# Nanobody substitutions against a DUF1659 domain-containing protein

The target is a DUF1659 domain-containing protein from Planococcaceae.

Target sequence: MAFSDFKNASIRCTYDNGLDANGKTKRKFKSYHNVKETAAAEGIFETAAILTNFGSKTLLDVEKQSAVTIYQ

Starting nanobody, numbered sequentially along the chain: QLQLVETGGGLVKPGGSLRLSCVVSGFTVSTSIMAWVRQAPGKELEWVSSILEDVGMTYYEDSVKGRFTISTDNAKNTLYLQMSSLKPEDTAVYYCARLRLRGRLQVYWGQGTQVTVSS

Co-folded model of the target and the binder:
């Protein structure tokens, strides 16, 4: 039987960083570490959206990335 | 009735420290997006730091990163800004604020507290 324990979580925001020479979208990333395991999507998204307004960039995506330790 | 009351400002020498407090009523600090905003004389507003304690997200403006720490005390419904290694360019009125997105950014302000960093 195997088990898993929460290790850490972070939020990665993806921003529009303009176009390259071929007209493809360049992207920029910003990560927020030490996010709580129980953090709800609504609070995460609202915070990310507000912080994006401080930077005058277009928010493309918000991801919650979680890690667990797997063991027996 | 929302109320935000800042205290802790004052005159301090360069390299010194101050702790700003914002006692809040009418809403819960730890579940709200909170911020410190400052305005130096003749300058535009500057977003210093923000926190949503319930999710563990914090923001710091680059010029204060490593020197300032935002925090909350849910038992006292209070927001803090611990400022260290203060510089003359940190001189400003500091406002406590609650932030919400409702179609647009809504900001609920306190009255502000003066911080002066001078020899």
């Amino acid at each position: 039987m195997a088990f898993s324990d929460f290790k850490n979580a972070s939020i990665r925001c993806t921003y529009d960083n303009g176009l390259d020479a071929n007209g493809k979208t360049k992207r920029k990333f910003k990560s927020y570490h030490n996010v709580k395991e129980t953090a709800a999507a609504e609070g995460i998204f609202e915070t990310a959206a507000i912080l994006t307004n401080f930077g005058s960039k277009t928010l493309l995506d918000v991801e919650k990335q979680s890690a667990v330790t797997i063991y027996q | 009735q929302l109320q935000l009351v800042e205290t802790g400002g004052g005159l301090v020498k360069p390299g010194g420290s101050l702790r700003l407090s914002c006692v809040v009523s009418g809403f819960t600090v730890s579940t709200s997006i909170m911020a410190w905003v400052r305005q130096a004389p003749g300058k535009e507003l500057e977003w210093v730091s923000s926190i949503l304690e319930d999710v563990g997200m914090t923001y710091y403006e680059d010029s204060v990163k490593g020197r300032f720490t935002i925090s909350t005390d849910n038992a006292k419904n209070t927001l803090y800004l611990q400022m260290s290694s203060l510089k003359p360019e940190d001189t400003a009125v500091y406002y406590c604020a609650r932030l919400r997105l409702r179609g647009r950014l809504q900001v609920y302000w306190g009255q502000g507290t003066q911080v002066t960093v001078s020899s």

All structures and binding outcomes here are computed predictions, not measurements.

## Round 1: D54E/R102P

D54E/R102P gives a far poorer predicted binder than the start, which remains the working design. In the binder, D54 of CDR2 only grazes target K36, while R102 of CDR3 forms a salt bridge with target E46. The variant cannot be placed reliably on the target. Proline removes the positive charge and restricts the backbone, so it is the likelier cause.

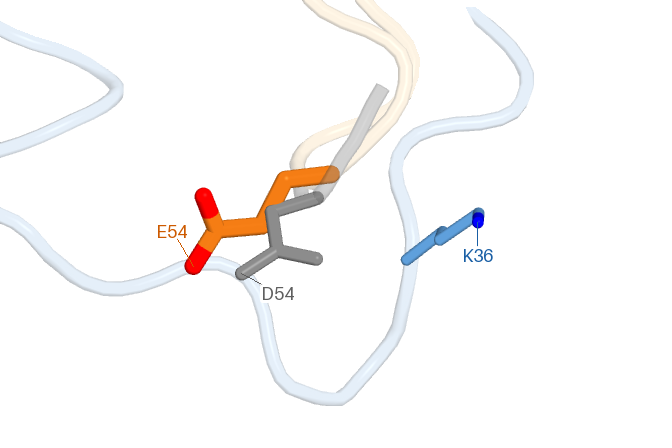
D54E beside target K36, with the old side chain in gray, the new one in orange and the target in blue. In every panel, a dashed line is a polar contact in that particular model; the text counts only contacts that most of the models share.

## Round 2: G56H/M57L/L105H

Predicted binding is sharply reduced by G56H/M57L/L105H. Binder G56 lies lightly against target residues 33–36, M57 packs against target I11, Y32, I44 and T47, and L105 meets target I50. No dependable complex emerges afterward. Histidine may crowd the target strand beside G56, and branched leucine may lack methionine's reach.

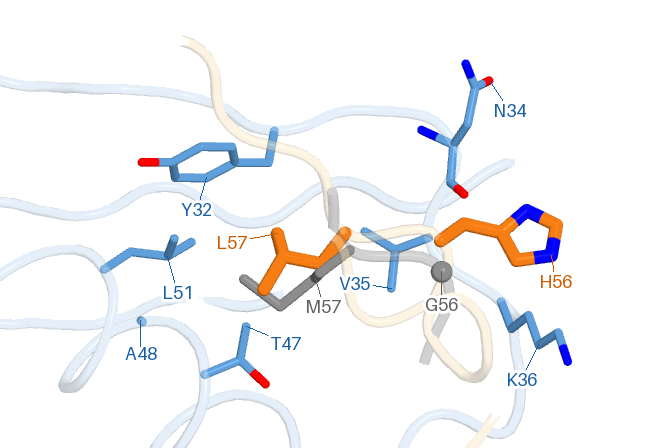
M57L and G56H near target Y32, N34, V35, K36 and T47.

## Round 3: D54E/L99I

D54E/L99I underperforms in silico. Binder D54 is peripheral, but L99 in CDR3 rests on I50 and F54 of the target helix. Isoleucine branches closer to the backbone and may fit there less well, though the variant's placement is too uncertain to tell.

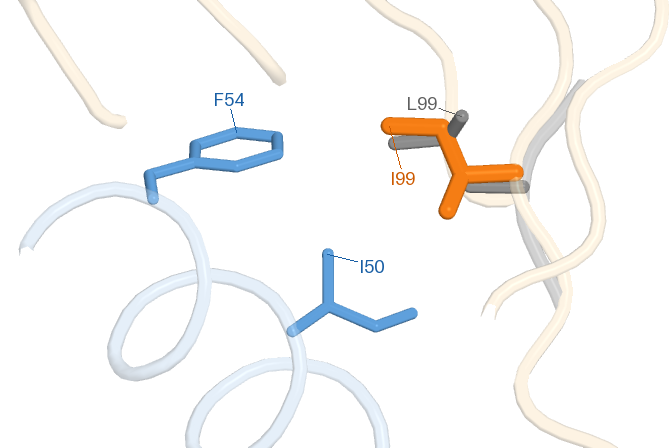
L99I beside target I50 and F54.

## Round 4: I33V/L101Y

I33V/L101Y is a better predicted binder and becomes the working design. In CDR1, the smaller V33 keeps target T47 and I50 but gives up E46. Binder Y101 retains the backbone hydrogen bond to target E46 and the packing against A49 and I50, while no longer packing against E46. Its flat ring may suit the helix surface, but no new contact explains the gain, and neither substitution is tested alone.

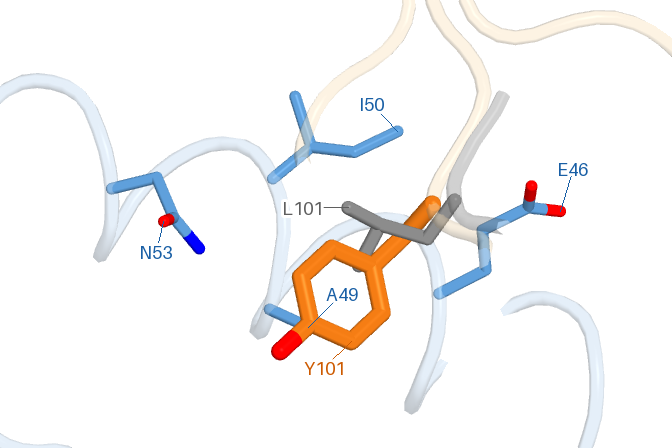
L101Y with target E46, A49, I50 and N53.

## Round 5: V55A/M57N

The predicted effect of V55A/M57N is strongly negative. Binder V55 shares a backbone hydrogen bond with target K36 and nestles against A39, G43 and I44, next to the largely nonpolar patch under binder M57. The variant finds no convincing position, plausibly because a smaller side chain and a polar one cover this surface poorly.

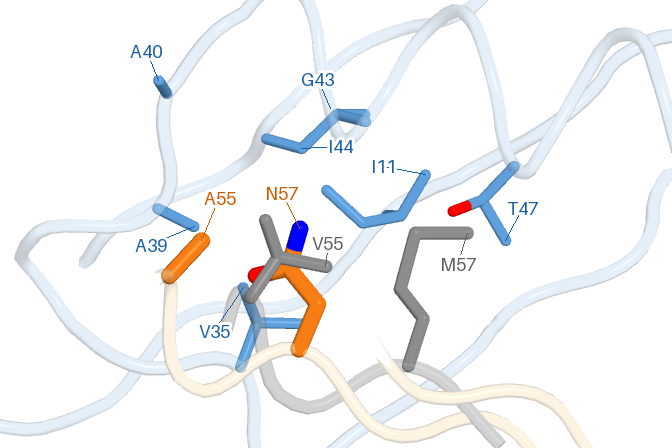
M57N and V55A among target I11, A39, G43, I44 and T47.

## Round 6: L52S/R100M

L52S/R100M is computed to be highly unfavorable. Binder L52 lies against target G43, whereas S52 contacts and hydrogen-bonds to target T47. Binder M57 also loses target I44. Position 100 only brushes the target before and after, so one reading is that the new hydrogen bond cannot repay the loss of leucine's bulk.

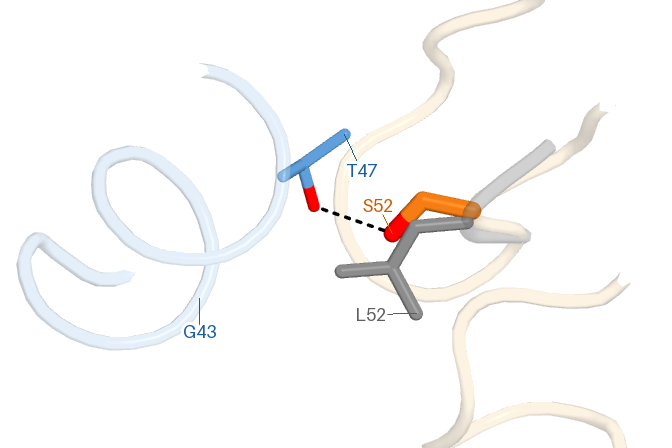
L52S beside target G43 and T47.

## Round 7: E53D/V55A

E53D/V55A underperforms by a wide margin in silico. Binder D53 preserves both the backbone hydrogen bond and the salt bridge to target K36. A55, however, loses valine's backbone bond to K36 and its close fit against target A39, G43 and I44. The contacts point to position 55, and suggest that a side chain can help hold its own backbone in place.

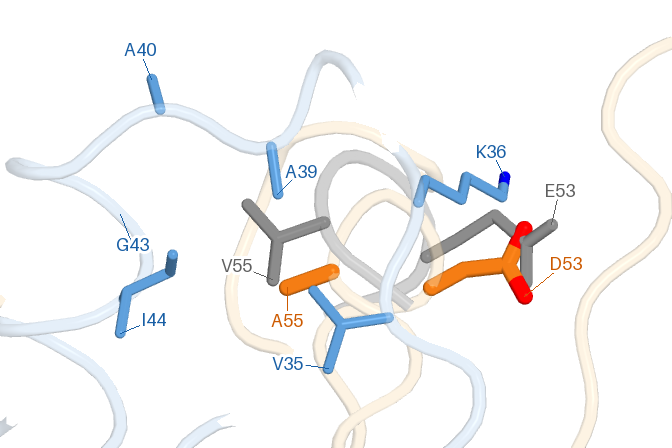
V55A and E53D near target K36, A39, G43 and I44.

## Round 8: E53H/R100T/Y101L

With E53H/R100T/Y101L, predicted binding is reduced. Binder H53 loses the salt bridge and backbone bond to target K36, and T100 makes no lasting contact. L101 packs against target E46 but lacks tyrosine's backbone bond and its contacts with A49 and I50. Packing shifts elsewhere too, and binder D54 approaches the like-charged target E46, so the cost may be spread over several loops.

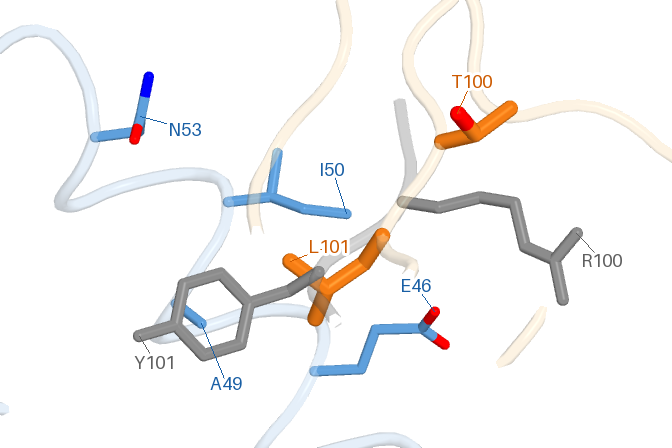
Y101L and R100T with target E46, A49, I50 and N53.

## Round 9: V33T/D54N/V55A

V33T/D54N/V55A yields a poorer predicted binder. Binder T33 adds a hydrogen bond to target T47, and N54 takes over the backbone bond to target K36 while packing against K36 and A39. Yet A55 is left with glancing contacts, binder E53 loses its backbone bond to K36, and binder L99 leaves target F54. The new polar contacts apparently fail to cover these losses.

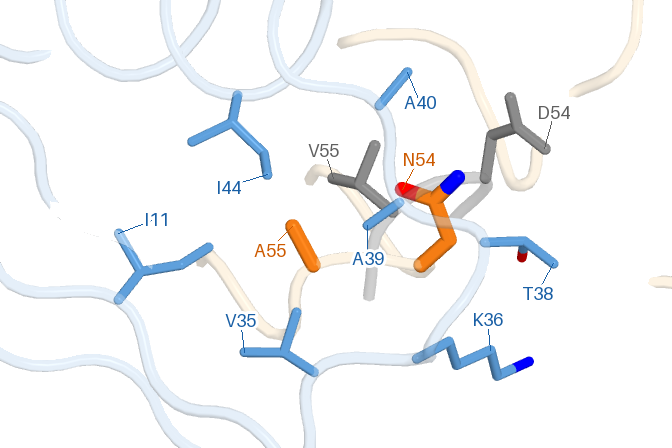
V55A and D54N near target V35, K36, A39 and I44.

## Round 10: S50M/G56Y

Predicted binding is greatly reduced by S50M/G56Y. Both CDR2 residues originally make slight contact, S50 with target L51 and G56 with target residues 33–36. The variant has no trustworthy bound arrangement. As in round 2, a ring replaces glycine, which suggests that position 56 needs glycine's small size or backbone freedom.

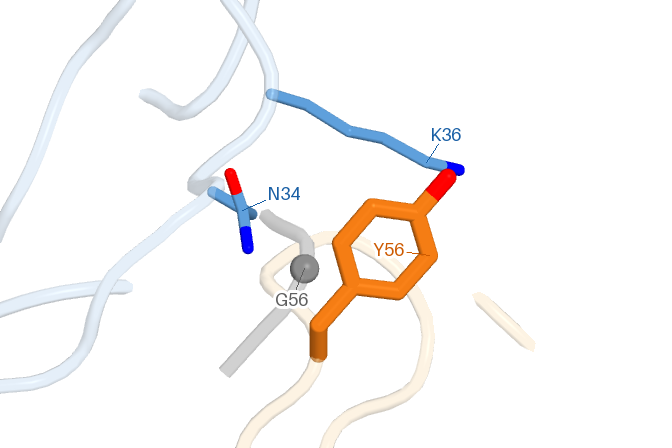
G56Y beside target N34 and K36.

## Round 11: S50M/D54Q/V55N

S50M/D54Q/V55N is computed to be unfavorable. Binder M50 reaches target T47, I50, L51 and F54, while Q54 stays peripheral. N55 keeps the backbone bond to target K36 and the contact with A39, but loses G43 and I44. Binder V33 and Y101 also lose target T47 and I50, respectively. A polar amide seems a poor replacement for valine, even with added packing nearby.

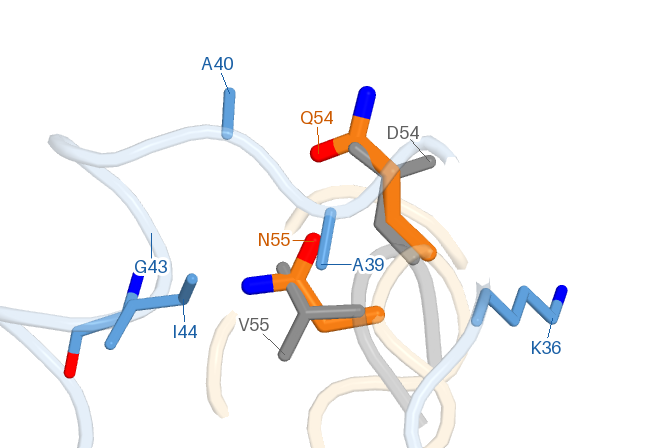
V55N and D54Q near target K36, A39, G43 and I44.

## Round 12: V55E/Y59S

V55E/Y59S is a much poorer predicted binder. It puts a charge where binder V55 meets target A39, G43 and I44, and removes the CDR2 ring that rests on target L51. Burying a carboxylate is costly and serine covers little surface, so either could explain why no reliable complex is modelled.

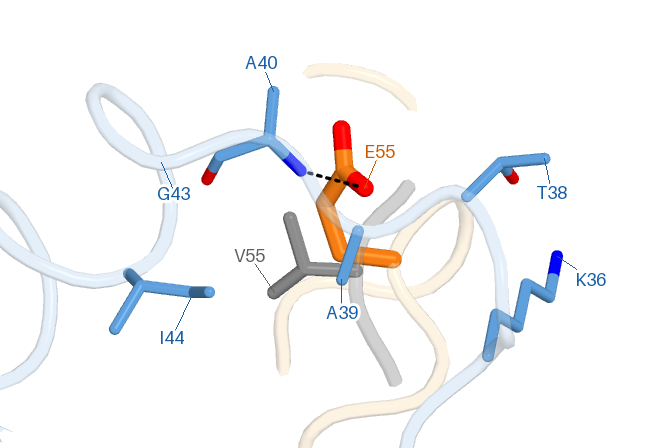
V55E among target K36, A39, G43 and I44.

## Round 13: S50M/L52H/Y59F

Predicted binding is essentially unchanged by S50M/L52H/Y59F, and the working design stays as it is. Binder M50 gains target F54, H52 only skims target G43 and T47, and M57 loses target I44. F59 still rests on target L51, so that contact does not need tyrosine's hydroxyl. Gains and losses may cancel.

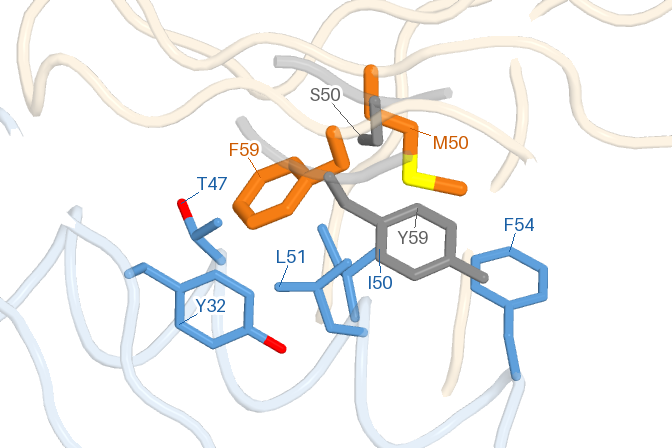
S50M and Y59F with target Y32, L51 and F54.

## Round 14: S50I/Y59M/R102Y

The predicted effect of S50I/Y59M/R102Y is negative. The binder's new I50 packs against target L51 and F54, and M59 keeps target L51. However, binder Y102 has no persistent contact to replace the salt bridge to target E46, and binder V33 loses target T47. The lost charge pair may outweigh the added packing.

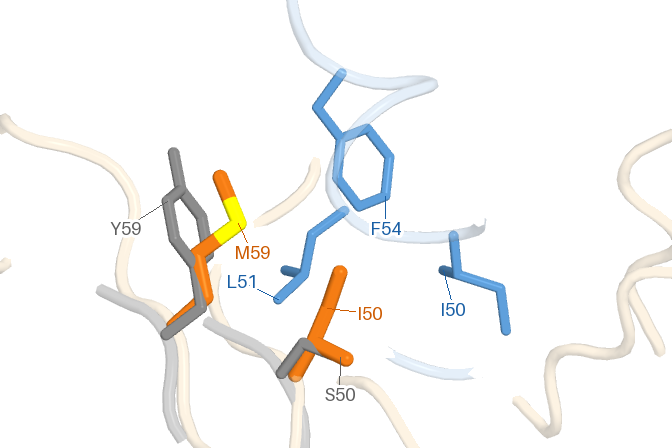
Y59M and S50I beside target I50, L51 and F54.

## Round 15: V55A/R100V/Y101F

V55A/R100V/Y101F underperforms severely in silico, with no credible placement on the target. Binder R100 has only marginal contacts to lose, and phenylalanine preserves the ring that Y101 lays on target A49 and I50. Suspicion falls on trimming V55, given the contacts alanine loses in rounds 7 and 9.

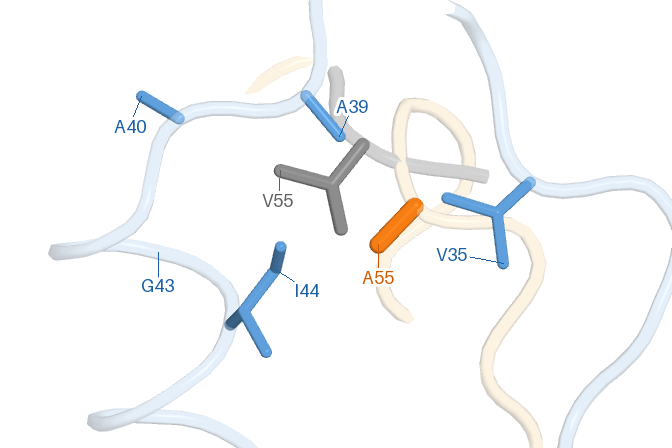
V55A near target A39, G43 and I44.

## Round 16: T58Q/Y101Q

T58Q/Y101Q reduces predicted binding. Binder position 58 grazes target Y32 either way. Q101 keeps the backbone bond to target E46 and the contact with I50, and adds a hydrogen bond to N53, but loses A49. Binder V33 also loses target T47. Covering this helix face may be worth more than an extra polar bond.

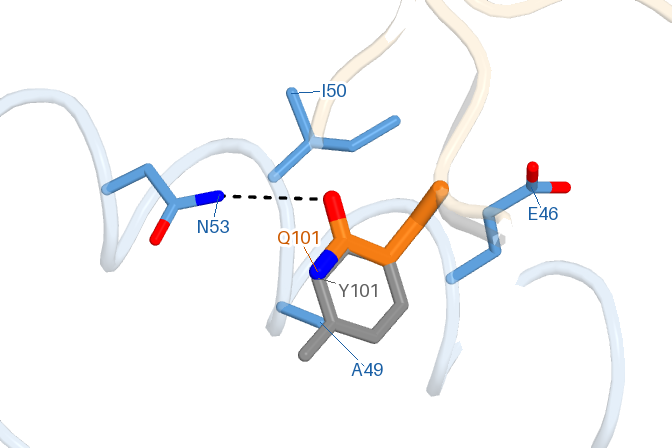
Y101Q with target E46, A49, I50 and N53.

## Round 17: V33T/M57K

V33T/M57K is computed to be very unfavorable, and the binder's position becomes uncertain. Binder T33 retains target T47 and I50 in round 9, making M57K the stronger suspect. Lysine is long and flexible like methionine, but would carry a charge into the patch formed by target I11, Y32, I44 and T47.

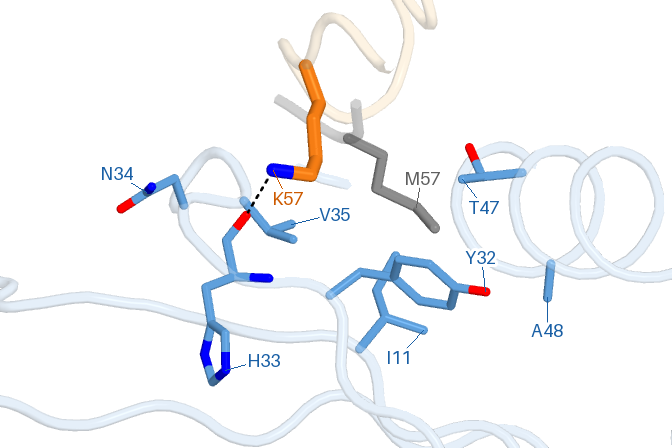
M57K among target I11, Y32, V35 and T47.

## Round 18: T58R/Q106L

T58R/Q106L outperforms the working design in silico and replaces it. In CDR2, R58 just brushes target Y32, as threonine does, and CDR3 position 106 has no stable target contact before or after. The contacts do not explain this gain.

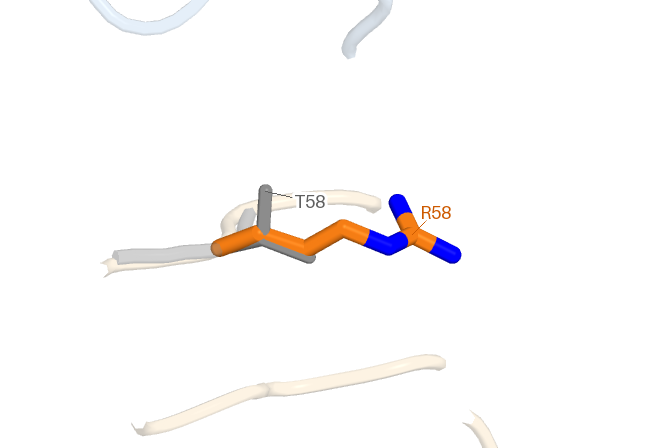
T58R, with no target residue close enough to be drawn.

## Round 19: L52Y/E53P/R100V

Predicted binding is improved by L52Y/E53P/R100V, and all three are carried forward. Binder L52, by now touching target G43 and T47, gives way to a tyrosine spanning T47, I50 and L51. P53 gives up the salt bridge and backbone bond to target K36, and V100 loses a salt bridge that R100 makes with target E46 at this stage.

Elsewhere, binder V55 gains target T47 and binder Y59 gains target Y32. Binder V33 loses T47, binder M57 loses target I11 and I44, and binder D54 nears the like-charged E46. Broader aromatic coverage of the helix, perhaps with a loop stiffened by proline, may outweigh these costs, though no substitution can be credited alone.

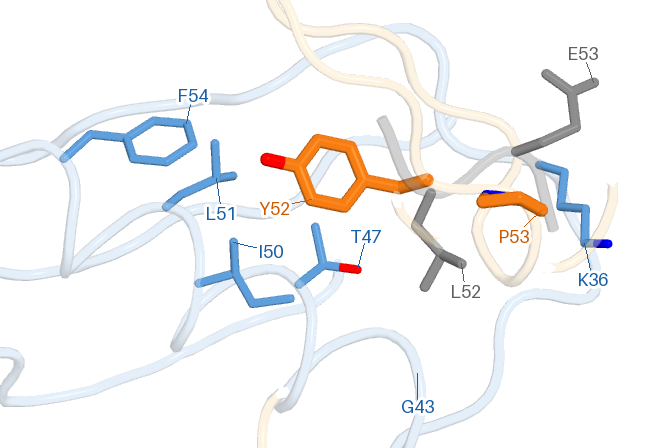
L52Y and E53P with target K36, G43, T47, I50 and L51.

## The resulting design

The best design is that of round 19, a far better predicted binder than the start, with a confidently modelled interface. It carries I33V/L52Y/E53P/T58R/R100V/L101Y/Q106L.

Final sequence: QLQLVETGGGLVKPGGSLRLSCVVSGFTVSTSVMAWVRQAPGKELEWVSSIYPDVGMRYYEDSVKGRFTISTDNAKNTLYLQMSSLKPEDTAVYYCARLVYRGRLLVYWGQGTQVTVSS

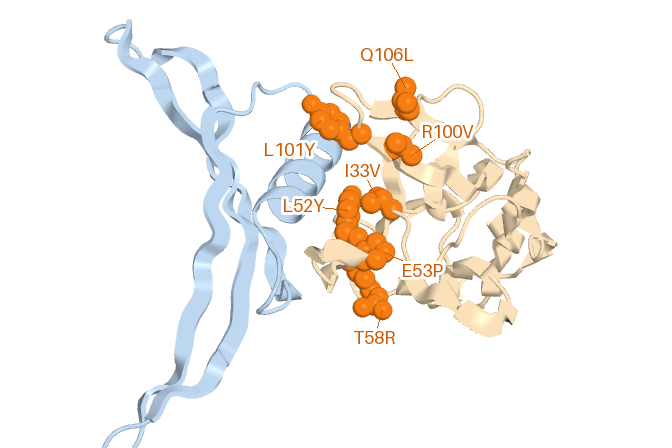
The whole final complex, with the target in pale blue, the binder in pale orange and side chains that differ from the start as orange spheres.

## What this target wants from a binder

The predictions favor nonpolar and aromatic coverage of the target helix, especially T47, A49, I50, L51 and F54. The binder supplies rings at W47, Y52, Y59 and Y101, and aliphatic side chains at V33, L99 and L105. Variants that add side-chain hydrogen bonds to this helix, through binder S52, T33 or Q101, all underperform in silico.

In CDR2, the predictions favor V55, G56 and M57. Valine combines a backbone bond to target K36 with packing against A39, G43 and I44, glycine leaves room beside the target strand, and methionine offers a flexible nonpolar chain that finally rests on target Y32 and V35. Every variant altering this segment is a poorer predicted binder, although each carries more than one substitution.

Salt bridges appear unequal in value. Both variants lacking binder R102, the partner of target E46 at the start, reduce predicted binding, whereas the best design dispenses with those of binder E53 and R100. Overall, the predictions favor keeping R102 and avoiding smaller, polar or charged residues at binder position 55, rings at 56, and branched or polar replacements at 57.